Scientist: The target is annexin from Prochlorococcus, possibly a single domain of it: MKEMHNENNIMTSSAKKYNHYQNSSNKYSEFDKRKLRGKMNNLFNGSAEDKLKALNLAEELADKSTLPILRRGLKDMDPEIVELSASLIGKFK

The starting antibody Fv, numbered sequentially along each chain, is: VH: EVQLQQSGPELVKPGASVKISCKASGYNFASGLMNWMKQSPEKSLEWIGEIIIILDEVTDNQKFKAKATLTVDKSSSTAYMQLKSLTSEDSAVYYCARVSQFYWGQGTSVTVSS VL: DIVLTQSPASLAVSLGQRATISCRASESVTIDGKTYLQWYQQKPGQPPKVLIYAASNRASGVPARFSGSGSGTDFSLNIHPVEEDDIAMYFCQQAGTFPYTFGGGTKLEIK

Predicted structure:
Amino acid sequence: MKEMHNENNIMTSSAKKYNHYQNSSNKYSEFDKRKLRGKMNNLFNGSAEDKLKALNLAEELADKSTLPILRRGLKDMDPEIVELSASLIGKFK
Amino acid sequence: EVQLQQSGPELVKPGASVKISCKASGYNFASGLMNWMKQSPEKSLEWIGEIIIILDEVTDNQKFKAKATLTVDKSSSTAYMQLKSLTSEDSAVYYCARVSQFYWGQGTSVTVSS
Amino acid sequence: DIVLTQSPASLAVSLGQRATISCRASESVTIDGKTYLQWYQQKPGQPPKVLIYAASNRASGVPARFSGSGSGTDFSLNIHPVEEDDIAMYFCQQAGTFPYTFGGGTKLEIK
């Protein structure tokens, strides 16, 4: 059976910006979330560009299950990765 | 340039408390982690704990949970470690560090003497 | 707790020769494909200085004669050729699993 995203929770670009964290859990199945987190972990083994892609995915998912990846980002040597990771962690406070 | 400047040596009596400071400069302190280590006179190193500064969230080594309290003051970019109920076993050099970014403070010697 | 067992506890090596220091972890320090194993050098009166991170990557400014290798639970620090400036204590450390732990240290001397 194909996994389906609830497209009714996807808004226009400006409305999506304001409602990102409110709708993230409804947009993704638990199966989808697990696959995205696996991809994020793999990207964090790569280049700085790959790590930025992982953090963009974590921001889009906007779910507390990304905190382990974001905590991994705080241990990065690249200051940009550290600061973006901290910014994303702060959104859950 | 990243720097971690620790407070000076402490000579204290058993039962007292001490609060070691670690002032950070050259990076975004609030976005970082801070770790604390103990180095005994026989040179063994032990990790005391880590604070995620933006969350004010501490993970303690269980061995030190009753001994050490980790705090931060974001406005002064300073991390603190308070050691309480000091005994001769606590005599050591204590370090703050950003382990993953390779920055260690210069160390703070604590000597507990009757 | 992950125990890191360093060997030898002390090592005397002639100038120009190879020093090999071993670190064995009681459990894997590789988490989600990343190895959280560092090597430190510490000279008297100084804080530890990172030489190697992620098992095999040399930190900035560290001479090429220092190299790290290993994976899983078995790791090595190699110093070749050994120079007089290398007289120090050496520690391995894992930062993958809480509590973070250190090896017992290896004292390097020149004979």
């Amino acid at each position: 059976m194909k996994e389906m995203h609830n497209e009714n929770n996807i808004m226009t670009s400006s409305a999506k910006k304001y409602n990102h964290y409110q709708n993230s859990s409804n947009k993704y199945s638990e199966f989808d979330k697990r696959k995205l987190r696996g991809k994020m972990n793999n990207l964090f083994n790569g280049s700085a560009e790959d790590k930025l892609k992982a953090l963009n995915l974590a921001e889009e998912l906007a779910d507390k299950s990304t905190l382990p990846i974001l905590r991994r980002g705080l241990k990065d040597m690249d200051p940009e990765i550290v600061e973006l990771s901290a910014s994303l962690i702060g959104k859950f406070k | 340039e990243v720097q971690l400047q620790q407070s000076g040596p402490e000579l204290v009596k058993p039962g007292a408390s001490v609060k070691i400071s670690c002032k950070a400069s050259g990076y975004n302190f609030a976005s970082g982690l801070m770790n604390w280590m103990k180095q005994s006179p026989e040179k063994s190193l032990e990790w005391i704990g880590e604070i995620i500064i933006i969350l004010d969230e501490v993970t303690d080594n269980q061995k030190f949970k009753a001994k050490a309290t980790l705090t931060v003051d974001k406005s002064s970019s300073t991390a603190y470690m308070q050691l309480k109920s000091l005994t001769s076993e606590d005599s050591a050099v204590y370090y703050c560090a950003r382990v993953s970014q390779f920055y260690w403070g210069q160390g703070t010697s604590v000597t507990v003497s009757s | 707790d992950i125990v890191l067992t360093q060997s030898p506890a002390s090592l005397a090596v002639s100038l120009g020769q190879r020093a090999t220091i071993s670190c064995r972890a009681s459990e894997s320090v590789t988490i989600d494909g990343k190895t959280y194993l560092q090597w430190y050098q510490q000279k008297p009166g100084q804080p530890p200085k990172v030489l190697i991170y992620a098992a095999s990557n040399r930190a900035s400014g560290v001479p090429a004669r220092f190299s790290g290798s290993g994976s899983g639970t078995d790791f090595s620090l190699n110093i070749h050729p050994v120079e007089e400036d290398d007289i120090a204590m050496y520690f391995c450390q894992q930062a993958g699993t809480f509590p973070y732990t250190f090896g017992g240290g290896t004292k390097l001397e020149i004979k």

Colleague: All structures and binding effects here are model predictions, and experiments might show something different.

Scientist: The first step combines VH I52V/F102L, in CDR-H2 and CDR-H3, with VL Y53F/Y100I, in the framework and CDR-L3. What do the old residues touch?

Colleague: The starting design has no reliable placement on the target, so its contacts are unknown. These swaps are predicted to weaken binding. The variant is also unplaced, and the start remains the incumbent.

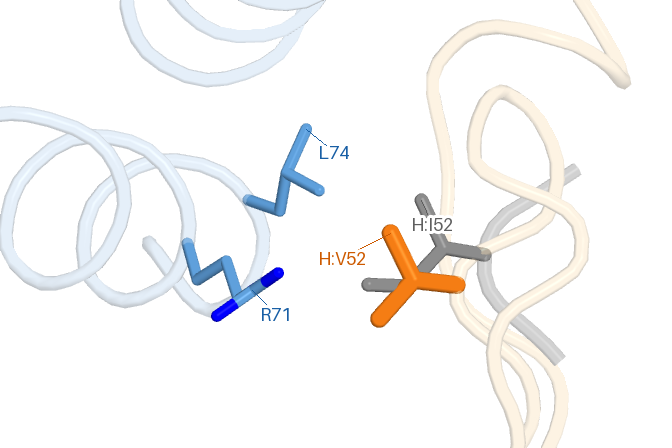
VH I52V near target R71 and L74, with old side chains gray, new ones orange and target residues blue. Throughout, dashed lines are the polar contacts of just the one model drawn; the text follows the consensus of the predictions, so the two can differ.

Scientist: What about VH S31D/L55Q/R98K, one in each heavy-chain CDR, with VL D32N in CDR-L1?

Colleague: The predicted effect is negative. Two swaps add polarity and another removes a negative charge, but no dependable interface emerges to interpret.

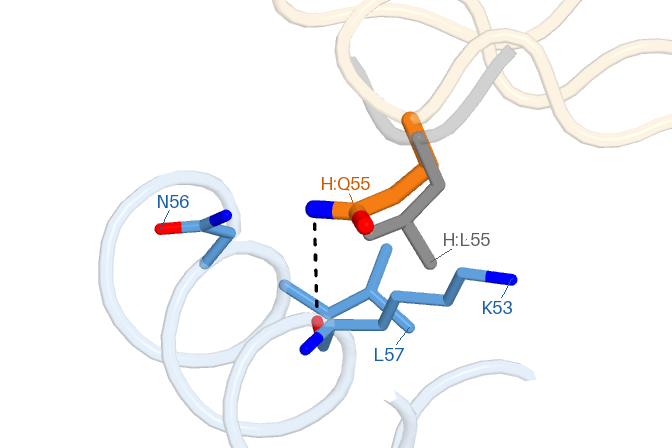
VH L55Q with target K53, N56 and L57, the old binder overlaid on the new pose.

Scientist: Suppose VH E57L and VL K34Y replace charges in CDR-H2 and CDR-L1 with greasier side chains?

Colleague: That variant is less likely to bind, by the model. Its position is still uncertain, so no contact explains why.

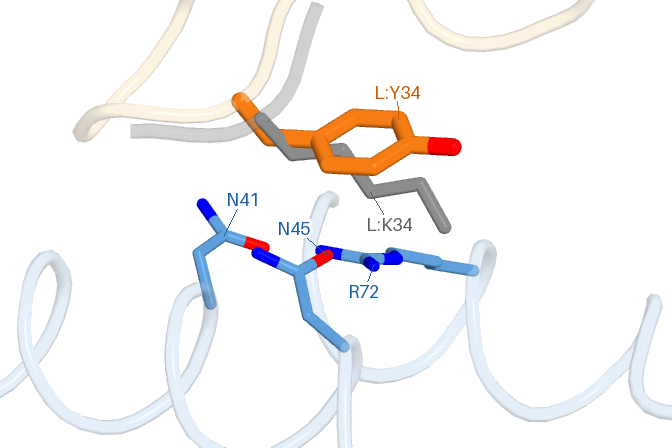
VL K34Y with target N41, N45 and R72, the old binder overlaid on the new pose.

Scientist: And VH L33Q/I52Y/L55M with VL Y53Q, which puts an amide in CDR-H1 and a ring in CDR-H2?

Colleague: It is expected to be a weaker binder, again without a settled pose.

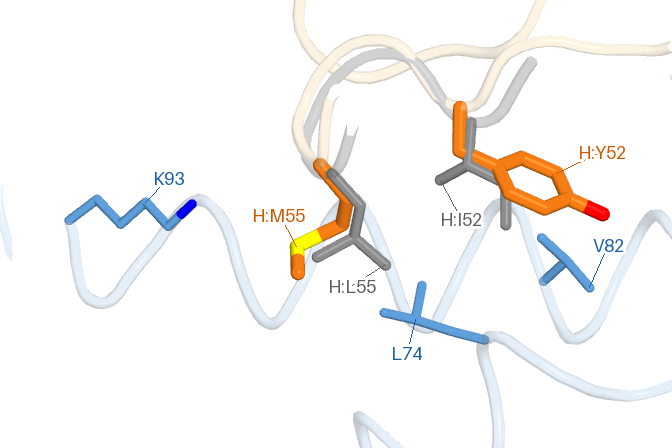
VH I52Y/L55M with target L74, V82 and K93, the old binder overlaid on the new pose.

Scientist: How does VH L55P with VL Y100W fare?

Colleague: The pair is predicted to weaken binding. Proline restricts the backbone and tryptophan adds bulk, but the structure is too uncertain to implicate either.

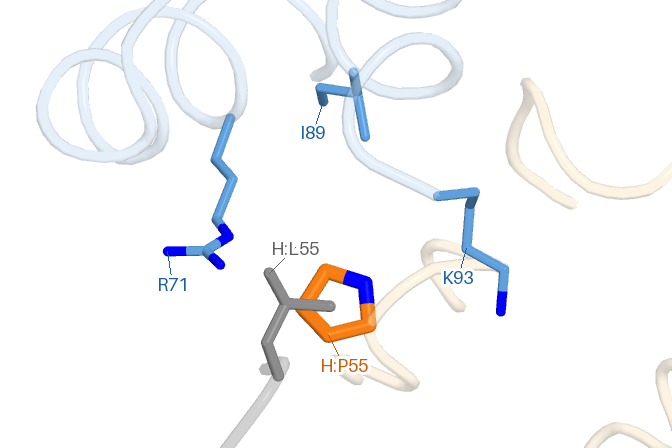
VH L55P near target R71, I89 and K93.

Scientist: Take VH I54Y, in CDR-H2, with VL Y53H.

Colleague: The model rates this less likely to bind and cannot place it reliably.

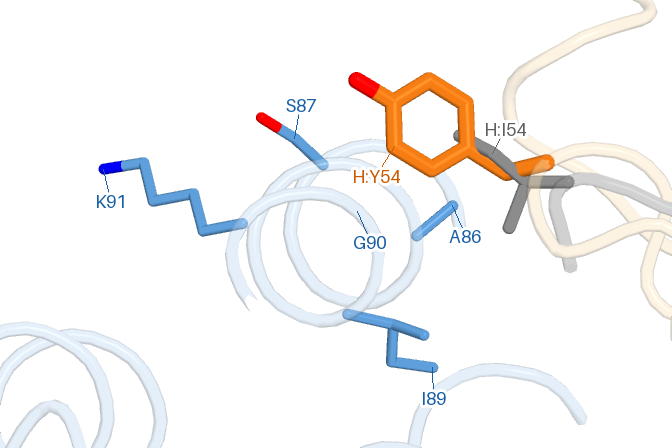
VH I54Y near target A86, I89 and G90.

Scientist: Does VH L33D/I52L/E57D, adding one acid and shortening another, change things?

Colleague: Its predicted effect is negative, with no trustworthy contacts to say why. The start is still the incumbent.

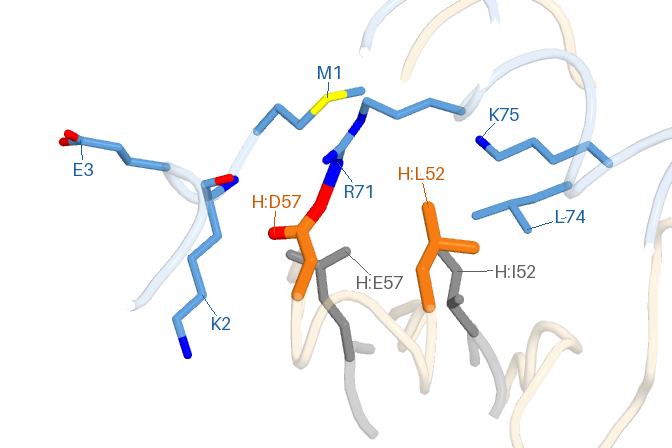
VH I52L/E57D with target R71, L74 and K75.

Scientist: What happens with VH S100G in CDR-H3 and VL D32N/Y36W in CDR-L1?

Colleague: This is expected to be a much stronger binder, and it becomes the incumbent, now with a defined pose. VL W36 lies against target R72 and K75. VL N32 contacts target N41 and makes a backbone hydrogen bond with N45, while VH G100 grazes target K75 and M77.

Tryptophan's broad ring plausibly suits the long stems of those basic side chains, and glycine may let CDR-H3 approach closely. No swap is isolated, though, and VL D32N also appeared in an earlier losing combination.

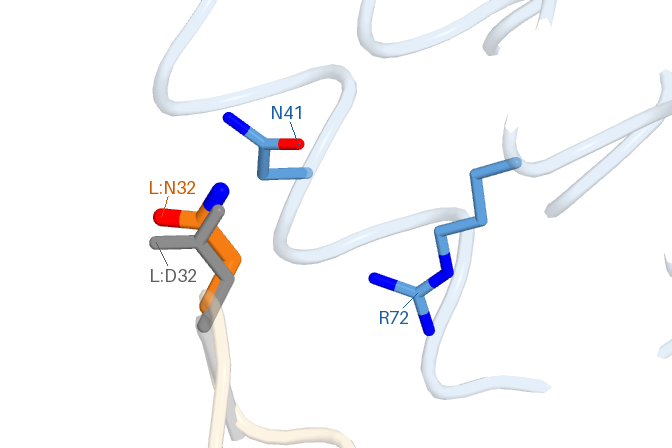
VL D32N near target N41 and R72.

Scientist: From there, consider VH I54L with VL K34R. What do the old residues contact?

Colleague: VH I54 rests on target I89 and G90, and VL K34 on target R72. The swaps are predicted to weaken binding, so they are dropped. VH L54 keeps G90 and gains a backbone hydrogen bond with target K93, but loses I89. VL R34 brings its positive charge close to R72. Lost hydrophobic packing or charge repulsion could be responsible.

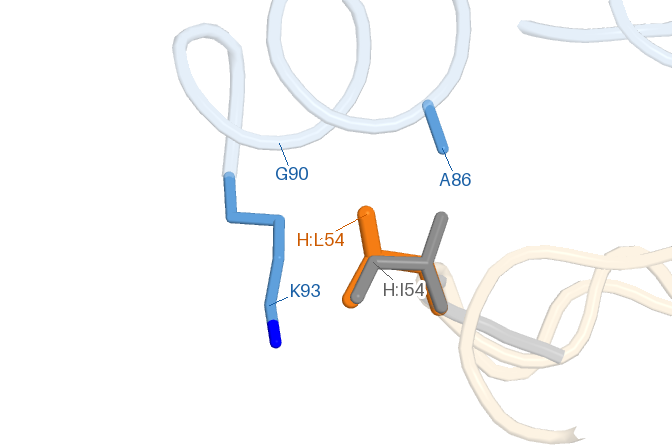
VH I54L with target A86, G90 and K93, the old binder overlaid on the new pose.

Scientist: How about VH F102I with VL I31M/N32L?

Colleague: In the incumbent, VH F102 meets target M77, VL I31 brushes R72, and VL N32 engages N41 and N45. The predicted effect is strongly negative, and the pose becomes unreliable. Leucine may fit poorly beside two polar asparagines, but these swaps cannot be separated.

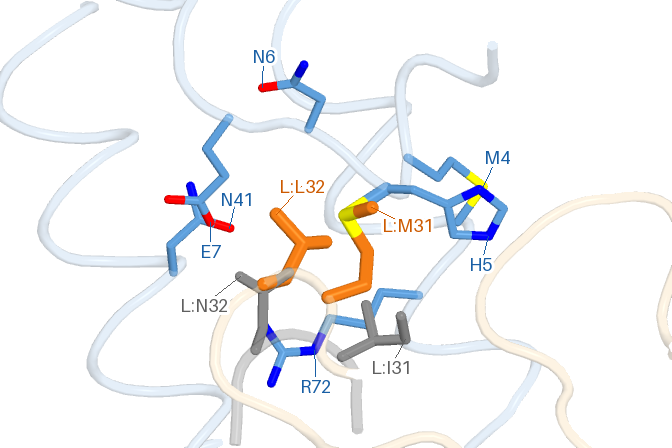
VL I31M/N32L with target residues including N41 and R72.

Scientist: What do VH S31A/L55R do?

Colleague: Beforehand, VH S31 touches target E83, while VH L55 contacts target I89 and K93, with a backbone hydrogen bond to the latter. The pair is predicted to strengthen binding and is carried forward. A31 still touches E83. R55 lies along I89 and F92 and hydrogen-bonds to the backbone of I89, F92 and K93.

Arginine can donate hydrogen bonds to carbonyls exposed where a helix ends, while its stem preserves packing. That is a plausible explanation, although alanine may contribute.

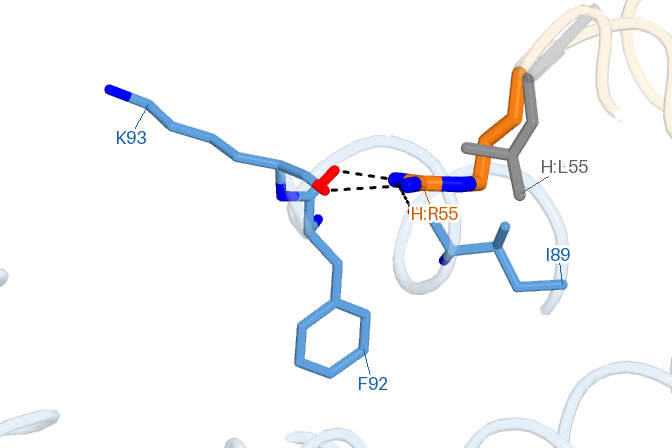
VH L55R near target I89, F92 and K93.

Scientist: Now take VH I52M/I54V/F102I with VL A95I in CDR-L3.

Colleague: VH I52 contacts target R71, VH I54 now sits on A86 and G90, and VH F102 meets M77. VL A95 makes a backbone hydrogen bond with K75. The variant is more likely to bind, by the model, and takes over as incumbent.

VH M52 reaches target L74 and I89 as well as R71, and VH V54 covers A86 and I89. VL I95 keeps the backbone bond. VH I102 has no lasting contact, but VH Q101 now packs against M77, shifting its hydrogen bonding from the backbone of L74 and D76 to that of M77. VH V99 also gains contact with K75.

Flexible methionine and compact valine may fill the hydrophobic patch better, though the credit belongs to the set. Evidently VH F102I, part of an earlier large predicted loss, is tolerable in this company.

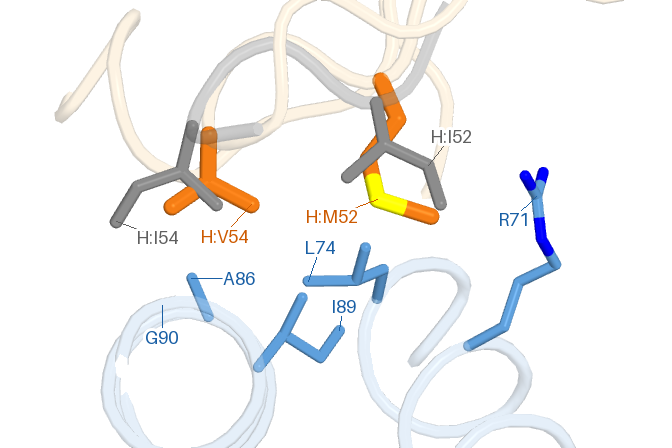
VH I52M/I54V with target R71, L74, A86, I89 and G90.

Scientist: And VH V54S with VL I95T, making both positions polar?

Colleague: VH V54 covers target A86 and I89, and VL I95 has its backbone bond with K75. This is expected to be a weaker binder. VL T95 retains that bond, as alanine did, but VH S54 makes no steady contact, and VL F98 loses target R71. Serine is probably too small and polar for that patch.

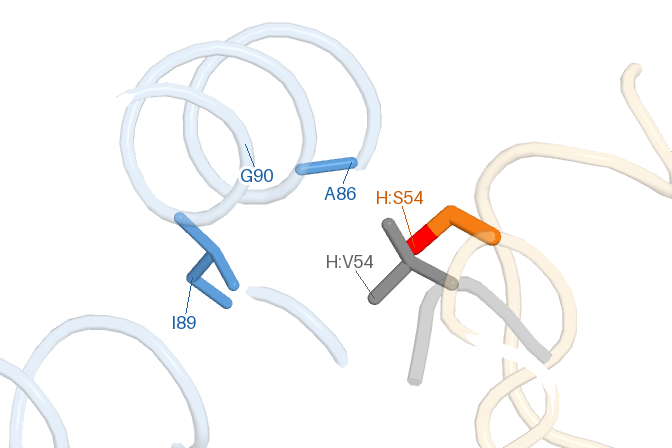
VH V54S near target A86, I89 and G90.

Scientist: What follows from VH G100S/Q101W with VL Y53V?

Colleague: VH G100 skims target L74 through M77. VH Q101 bonds to the M77 backbone and contacts M77 and P79, and VL Y53 also touches M77. The predicted effect is negative, so the incumbent stays.

VH S100 hydrogen-bonds to the K75 backbone and VL V53 keeps M77, but VH W101 finds no stable partner. VH Y27 gains P79 and VH I102 gains M77, while VH L33 and V99 lose K75 and VL F98 loses R71. Removing glutamine's anchor may shift the fit.

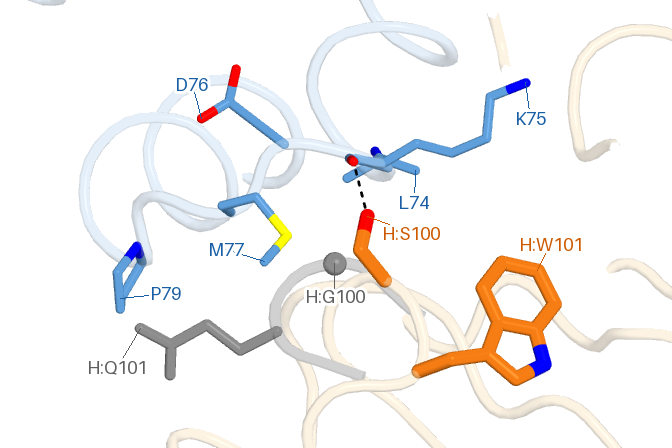
VH G100S/Q101W with target L74, K75, D76, M77 and P79.

Scientist: Suppose we take VH L33Y with VL Y53F?

Colleague: VH L33 sits against target L74 and K75, and VL Y53 against M77. The swaps are predicted to weaken binding greatly. Both new residues keep those partners, and VH I102 gains M77. However, VH E50 loses its salt bridge with R71, VH V54 loses A86, and VH V99 loses K75. The bulkier tyrosine may push its neighbours away, though the missing VL hydroxyl could matter too.

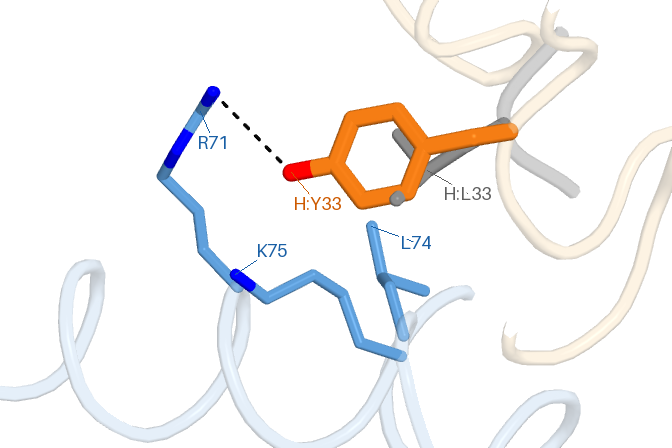
VH L33Y near target R71, L74 and K75.

Scientist: What about VL Y53I/G96L/F98L/Y100M, mostly in CDR-L3?

Colleague: VL Y53 contacts target M77 and VL F98 contacts R71, while VL G96 and Y100 lightly touch K75. The variant is far less likely to bind, by the model, and has no credible pose. Losing aromatic surface or crowding the glycine position might explain it.

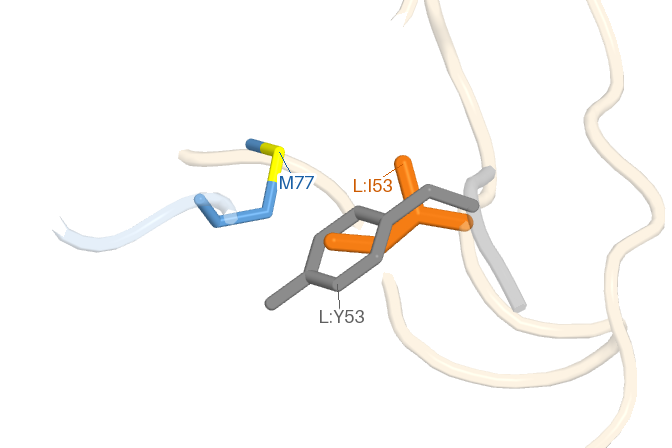
VL Y53I near target M77, the variant overlaid on the earlier design's pose.

Scientist: Which design comes out best overall?

Colleague: The incumbent carrying VH S31A/I52M/I54V/L55R/S100G/F102I and VL D32N/Y36W/A95I. It has a confident modelled interface and is expected to be a much stronger binder than the start: VH: EVQLQQSGPELVKPGASVKISCKASGYNFAAGLMNWMKQSPEKSLEWIGEIMIVRDEVTDNQKFKAKATLTVDKSSSTAYMQLKSLTSEDSAVYYCARVGQIYWGQGTSVTVSS VL: DIVLTQSPASLAVSLGQRATISCRASESVTINGKTWLQWYQQKPGQPPKVLIYAASNRASGVPARFSGSGSGTDFSLNIHPVEEDDIAMYFCQQIGTFPYTFGGGTKLEIK

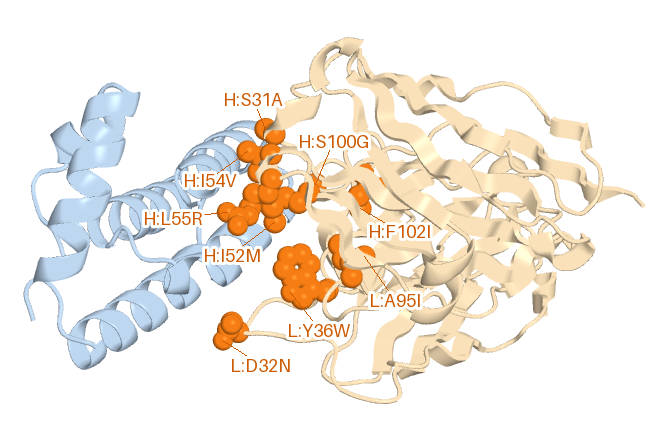
The final complex, with the target pale blue, the binder pale orange and side chains that differ from the start as orange spheres.

Scientist: So what does this target want from a binder?

Colleague: The predictions favor surrounding its helical R71, R72 and K75 with complementary side chains. Acids at VH 50 and 57 form salt bridges with R71, while aromatics at VL 36 and 98 and compact hydrophobics at VH 33 and 99 pack against this basic stretch.

For target L74, A86 and I89, they favor flexible methionine at VH 52 and valine at VH 54, with arginine at VH 55 reaching the backbone of F92. At the target's M77 loop, they favor glycine at VH 100, glutamine at VH 101 and tyrosine at VL 53. Asparagine at VL 32 suits target N41 and N45.

They disfavor large rings at VH 33 or 101, serine at VH 54, arginine at VL 34, leucine at VL 32 and stripping the aromatics from CDR-L3. Every step combines swaps, so each preference is an inference.